The starting design is a nanobody of 124 residues, modelled against a BrnT family toxin from Pseudomonadota.

Target: MEFEWDPAKDEANRRKHGLSFFQAIRAFYGRPLTLPGREHNGELRSLTIGRIETLLVVSVVHTDRAGRTRLISARPASRRERELFHGFEAREN

Starting nanobody: QVQLVESVGGLVQPGDSLRLSCAASGPGFDNYVMAWFRQVPGKEREFVSHIFQFGITKYADSVEGRFTISRDSAKRTVYLQMNTLAPEDTAAYYCAALLLDLGDNDYELEIASWGQGTLVTVSS

Residues are numbered sequentially along each chain, without an antibody numbering scheme. The nanobody's CDR2 rests on a hydrophobic patch formed by target Leu33, Leu35, Leu84 and Phe88. Its CDR3 lays two leucines against the strands around target Leu47 and forms salt bridges with target Lys16, Arg38 and Arg80. All structures and outcomes here come from computation, not from experiment.

## Mutant 1

Is predicted binding weaker or stronger with L102G? Much weaker. In CDR3, Leu102 nestles among target Gly37, Arg45, Ser46, Leu47 and Val61. Glycine has no side chain to fill that space, which probably explains why the mutant finds no reliable pose.

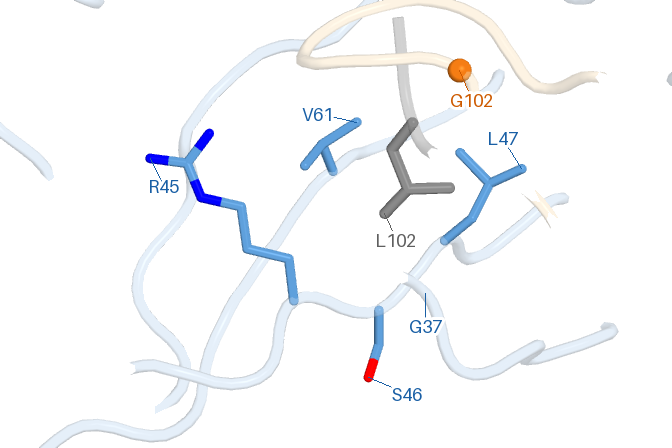
L102G beside target Gly37, Arg45, Ser46, Leu47 and Val61, with the old side chain gray, the new one orange and the target blue. Dashes in these pictures mark polar contacts in a single prediction; some don't hold up in repeat predictions, and the text doesn't count them.

## Mutant 2

Does the L100N mutant hold the target more tightly? Seemingly not; its predicted grip loosens sharply, leaving its placement uncertain. CDR3's Leu100 contacts target Leu35 and Leu47 and shares a backbone hydrogen bond with target Arg38. Asparagine is similar in size but polar, and likely a poor partner for those leucines.

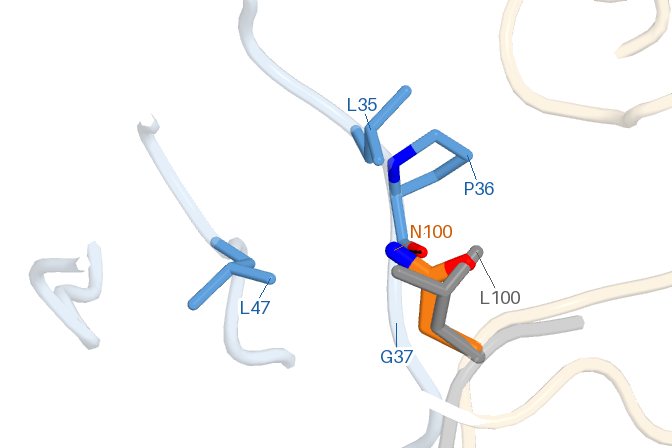
L100N with target Leu35, Pro36, Gly37 and Leu47.

## Mutant 3

How does F54W change predicted binding? It erodes it badly. At this CDR2 position, tryptophan keeps phenylalanine's contacts with the hydrophobic patch and adds packing against target Arg91. However, binder Phe52, Ile56 and Leu102 each lose a hydrophobic contact, suggesting that the larger ring displaces other parts of the interface.

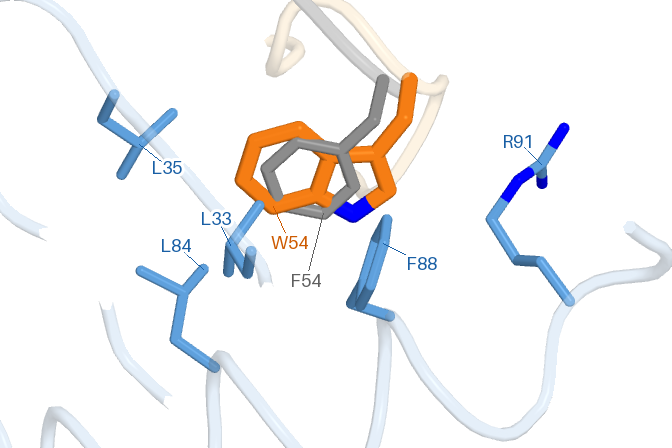
F54W with target Leu33, Leu35, Leu84, Phe88 and Arg91.

## Mutant 4

How does N31E+F52L+G103W stack up against the current lead? Far behind in predicted binding, with no dependable pose. In the lead, CDR1's Asn31 touches target Pro36, Phe52 meets target Leu35 and Leu84, and Gly103 grazes target Arg75. Tryptophan may crowd CDR3, but the three effects cannot be separated.

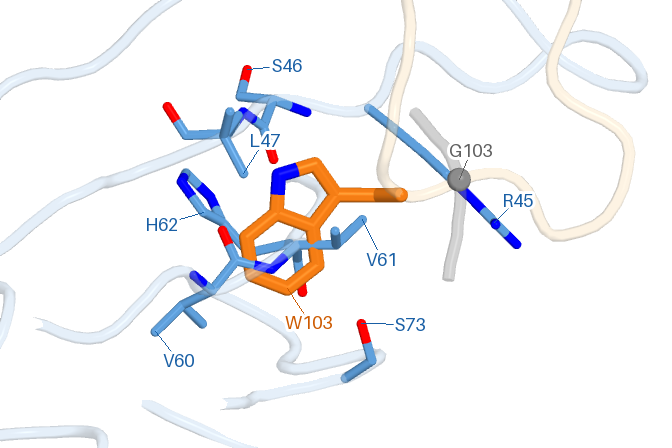
G103W, laid onto the earlier design's pose, near target Arg45, Leu47, Val61 and Ser73.

## Mutant 5

What is the predicted effect of L100I? Favourable: binding improves, and this mutant becomes the current lead. Isoleucine still contacts target Leu35 and Leu47, though the backbone bond to target Arg38 disappears. Binder Asp106 gains packing against target Ser78 and Arg80, while some other CDR3 contacts lapse. Branching next to the backbone may help shape the loop.

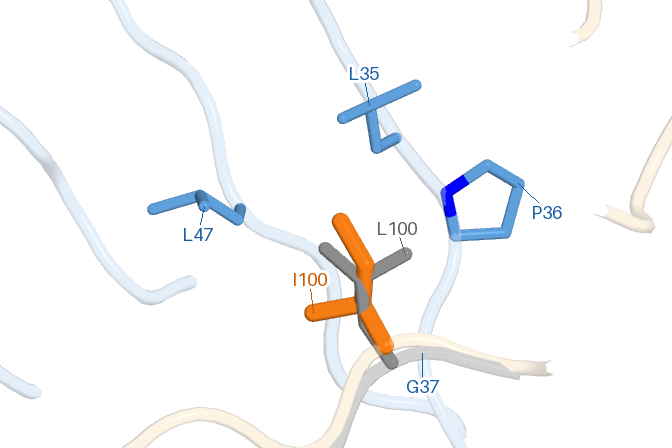
L100I with target Leu35, Pro36, Gly37 and Leu47.

## Mutant 6

Is F52L+L102F+E110G a predicted gain, a loss or neutral? A heavy loss, and no convincing complex forms. The mutations shrink the ring beside target Leu35 and Leu84, add bulk beside target Leu47 and Val61, and remove binder Glu110's salt bridge to target Arg38. Any of these could be responsible.

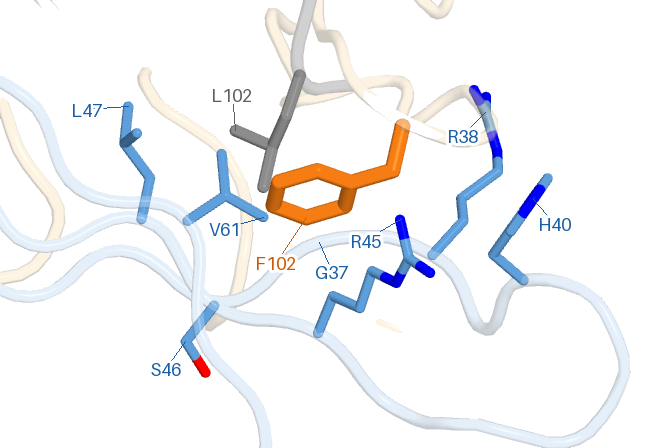
L102F among target Gly37, Arg38, Arg45, Leu47 and Val61.

## Mutant 7

Is predicted binding weaker or stronger with N31H+I56L+Y107F? Neither, so the lead stands. His31 still touches target Pro36, and Leu56 still meets target Leu84 and Gly87. In CDR3, Phe107 loses tyrosine's side-chain hydrogen bond to target Arg80 but keeps its packing against target Arg80, Glu81 and Leu84. The hydroxyl seems dispensable, unless the other mutations compensate.

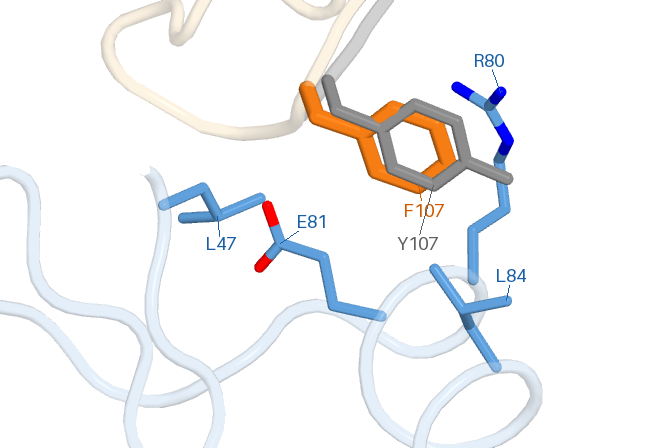
Y107F with target Leu47, Arg80, Glu81 and Leu84.

## Mutant 8

Does the F54L mutant hold the target more tightly? Seemingly not; its predicted grip loosens. Phenylalanine lies against target Leu33, Leu84 and Phe88 and bonds to target Arg91 through its backbone. Leucine only brushes the patch and loses that bond, so hydrophobicity alone appears insufficient here.

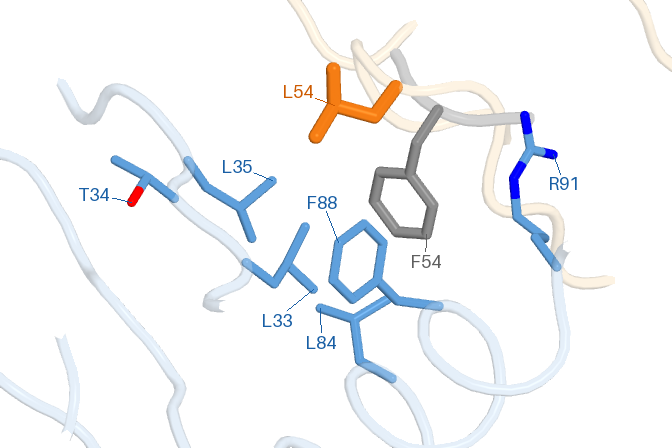
F54L with target Leu33, Leu35, Leu84, Phe88 and Arg91.

## Mutant 9

How does Y107W change predicted binding? It erodes it. Tryptophan reaches target Leu47 but gives up tyrosine's contact with target Leu84. Binder Leu102 also loses target Val61, and Asp104's salt bridge to target Lys16 breaks. The extra bulk probably shifts CDR3.

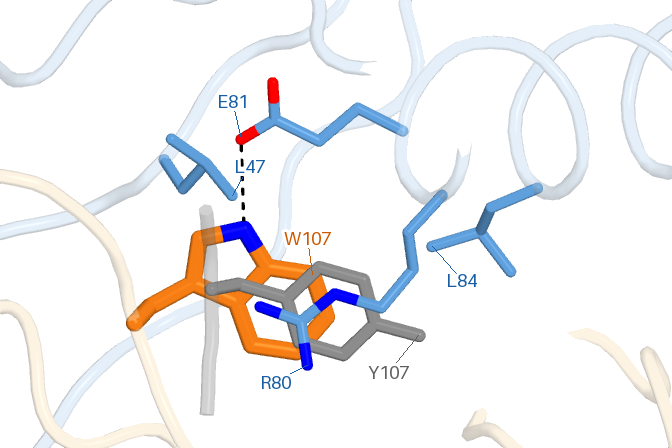
Y107W with target Leu47, Arg80, Glu81 and Leu84.

## Mutant 10

How does F54P stack up against the current lead? Ahead in predicted binding, so it takes over, carrying L100I along. Proline sheds the ring's packing but retains the backbone bond to target Arg91. Binder Ile56 moves from target Leu84 and Gly87 to Leu33, while Asp101 and Leu102 pick up target Arg38 and Gly37, respectively. Proline's rigidity may hold CDR2 in a useful turn, which leucine could not enforce.

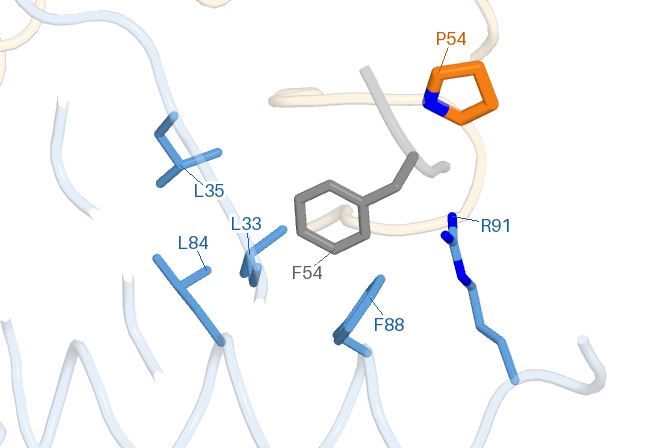
F54P with target Leu33, Leu35, Leu84, Phe88 and Arg91.

## Mutant 11

What is the predicted effect of G55E+D101V+Y107Q? Strongly unfavourable: binding suffers, and the pose becomes doubtful. The mutant puts a charge where Gly55 skims target Arg91, removes Asp101's salt bridge to target Arg38, and replaces the ring resting on target Arg80, Glu81 and Leu84. No one mutation can be singled out.

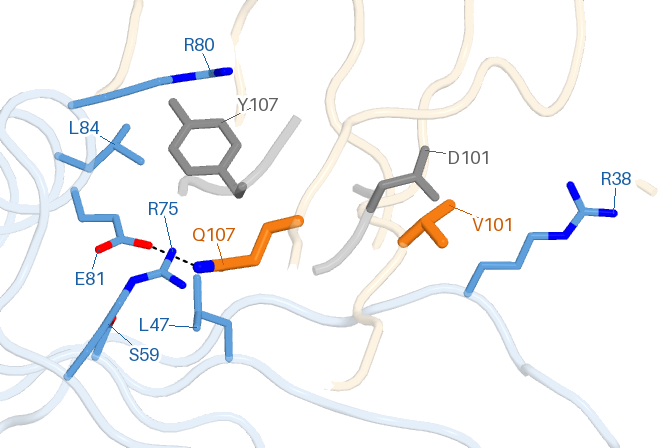
Y107Q and D101V with target Arg38, Arg75, Arg80, Glu81 and Leu84.

## Mutant 12

Is L102I a predicted gain, a loss or neutral? Neutral, and it is not kept. Isoleucine preserves leucine's contacts with target Gly37, Ser46, Leu47 and Val61, missing only Arg45. This pocket seems to accept either isomer.

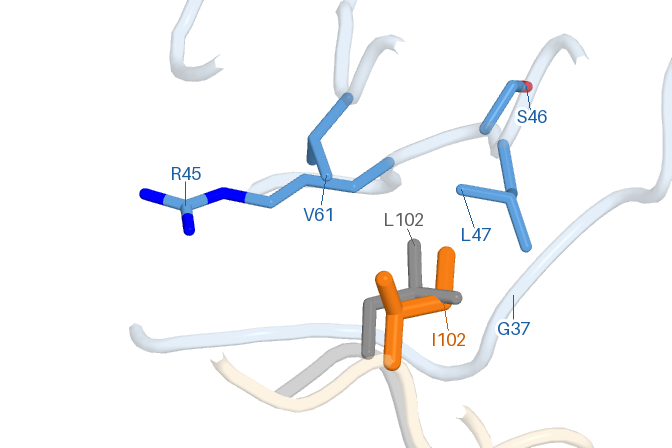
L102I with target Gly37, Arg45, Ser46, Leu47 and Val61.

## Mutant 13

Is predicted binding weaker or stronger with Q53A+L102I+E108K? Stronger, and all three mutations join the current lead. Ile102 makes the same contacts as leucine. Ala53 gives up glutamine's hold on target Thr34 and Leu35, and Lys108 loses glutamate's salt bridge to target Arg80. Meanwhile, binder Pro54 settles onto target Leu33 and Leu35, and Gly55 gains a backbone bond to target Arg91.

Trimming residue 53 may let CDR2 sit closer. Since L102I alone is neutral, the gain probably involves Q53A or E108K, but neither is tested separately.

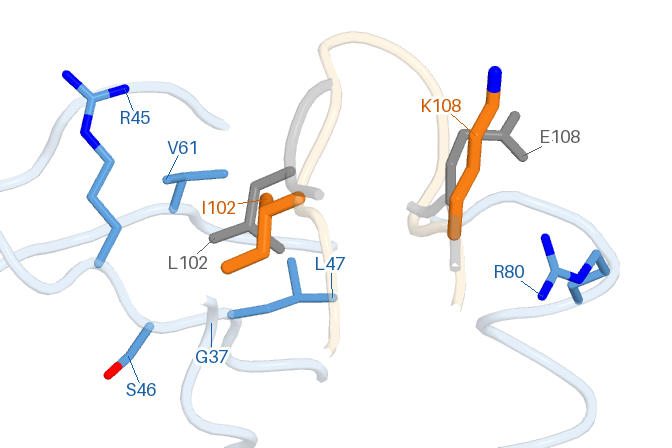
L102I and E108K with target Gly37, Arg45, Leu47, Val61 and Arg80.

## Mutant 14

Does the I100L mutant hold the target more tightly? Seemingly not; its predicted grip loosens. Leucine keeps isoleucine's contacts with target Leu35 and Arg38 and even adds Pro36, Gly37 and Leu47. The contacts do not explain the loss, though it agrees with the earlier preference for isoleucine.

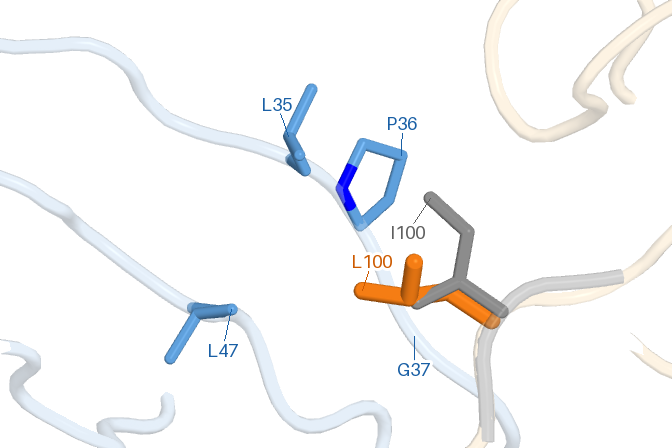
I100L with target Leu35, Pro36, Gly37 and Leu47.

## Mutant 15

How does N105E change predicted binding? It leaves it about as it is, and the lead stays. Both residues hydrogen-bond to target Arg75 through the CDR3 backbone, and the new negative charge forms no salt bridge.

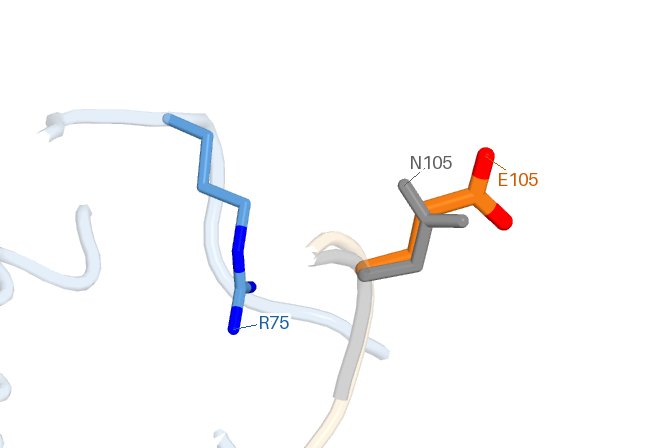
N105E beside target Arg75.

## Mutant 16

How does N105G stack up against the current lead? Roughly level in predicted binding, so it is set aside. The backbone bond to target Arg75 survives without any side chain, and binder Asp106 adds a contact with target Glu81. Position 105 apparently works through its main chain.

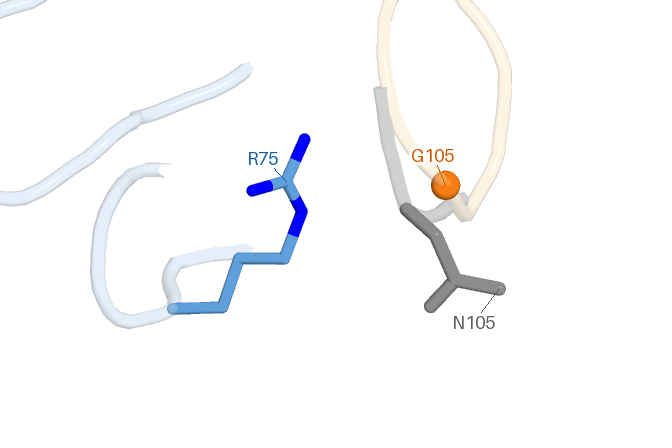
N105G beside target Arg75.

## Mutant 17

What is the predicted effect of I100M? Unfavourable: binding suffers. Methionine retains the packing against target Leu35 and the backbone bond to target Arg38. Elsewhere, binder Asn31 leaves target Pro36 and Gly103 gains a bond to target Arg75. These shifts give no clear explanation, but a flexible, unbranched chain may support the loop less well.

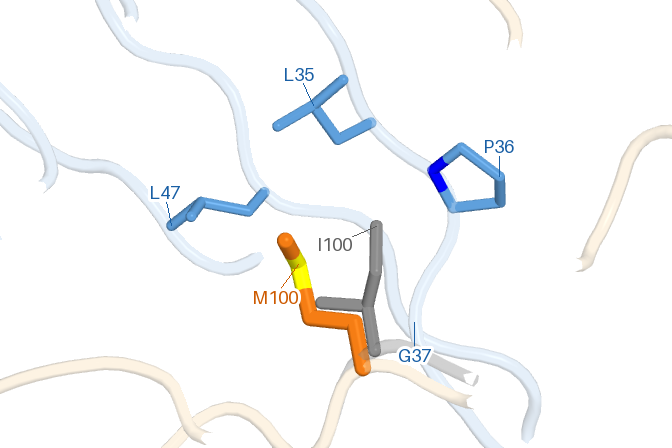
I100M with target Leu35, Pro36, Gly37 and Leu47.

## Mutant 18

Is I100G a predicted gain, a loss or neutral? A large loss. The backbone bond to target Arg38 remains, but the packing against target Leu35 goes. Binder Tyr107 now reaches target Leu35 and Pro36, while Pro54 loses target Leu33 and Leu35. Removing the side chain seems to unsettle both loops.

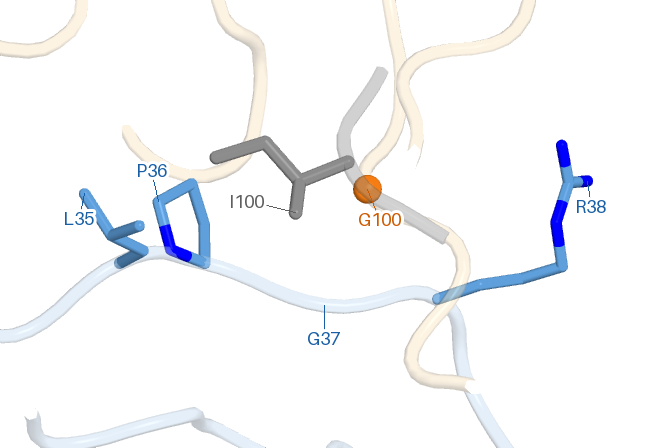
I100G with target Leu35, Pro36, Gly37 and Arg38.

## Mutant 19

Is predicted binding weaker or stronger with Y107P? Much weaker, with no trustworthy pose. Tyr107 lies against target Arg80, Glu81 and Leu84 and makes a backbone hydrogen bond to Arg80. Proline lacks both the aromatic ring and a backbone NH, and may also bend CDR3.

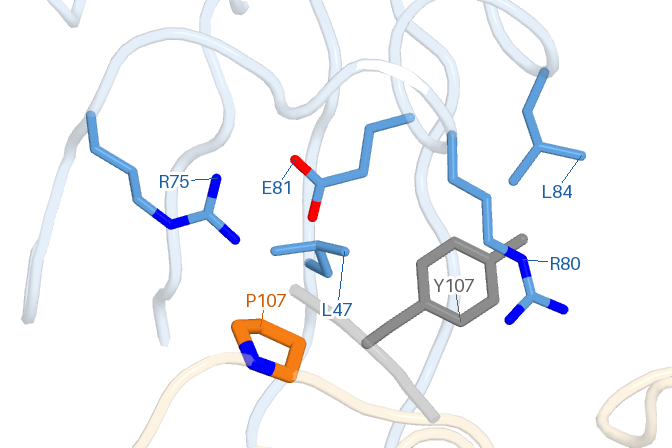
Y107P with target Leu47, Arg75, Arg80, Glu81 and Leu84.

## What the predictions favour

The best design overall is mutant 13, carrying Q53A+F54P+L100I+L102I+E108K. It has a confidently modelled interface and is predicted to bind far better than the starting nanobody.

Final nanobody: QVQLVESVGGLVQPGDSLRLSCAASGPGFDNYVMAWFRQVPGKEREFVSHIFAPGITKYADSVEGRFTISRDSAKRTVYLQMNTLAPEDTAAYYCAALLIDIGDNDYKLEIASWGQGTLVTVSS

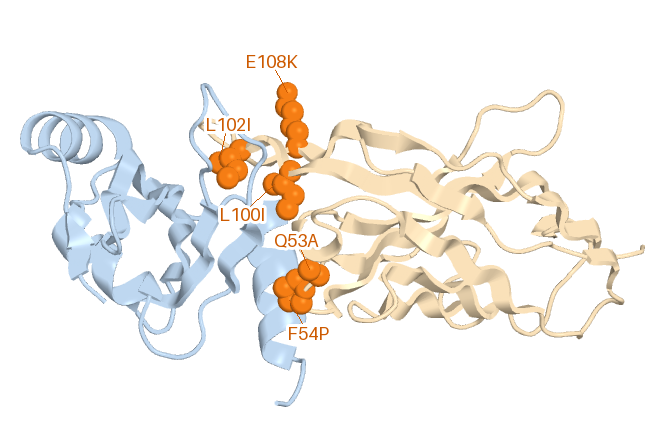
The whole final complex, with the target pale blue, the binder pale orange and side chains that differ from the start as orange spheres.

The predictions favour medium-sized aliphatic side chains against the target's strands. Binder position 100, on target Leu35, does best with isoleucine, while position 102, beside target Leu47 and Val61, takes leucine or isoleucine. Position 107 suits tyrosine, and probably phenylalanine, against target Arg80, Glu81 and Leu84. In CDR2, they favour proline at 54, with Phe52 and Ile56 helping to cover the hydrophobic patch.

Around this core, the best design keeps backbone bonds to target Arg38, Arg75, Arg80 and Arg91, along with salt bridges from Asp106 to target Arg80 and from Glu110 to target Arg38. Position 105 tolerates quite different side chains.

The predictions discourage glycine at 100 or 102, asparagine or methionine at 100, tryptophan or leucine at 54, and tryptophan or proline at 107. On this target, they appear to reward side chains that fit and support the loops more than added bulk or extra contacts.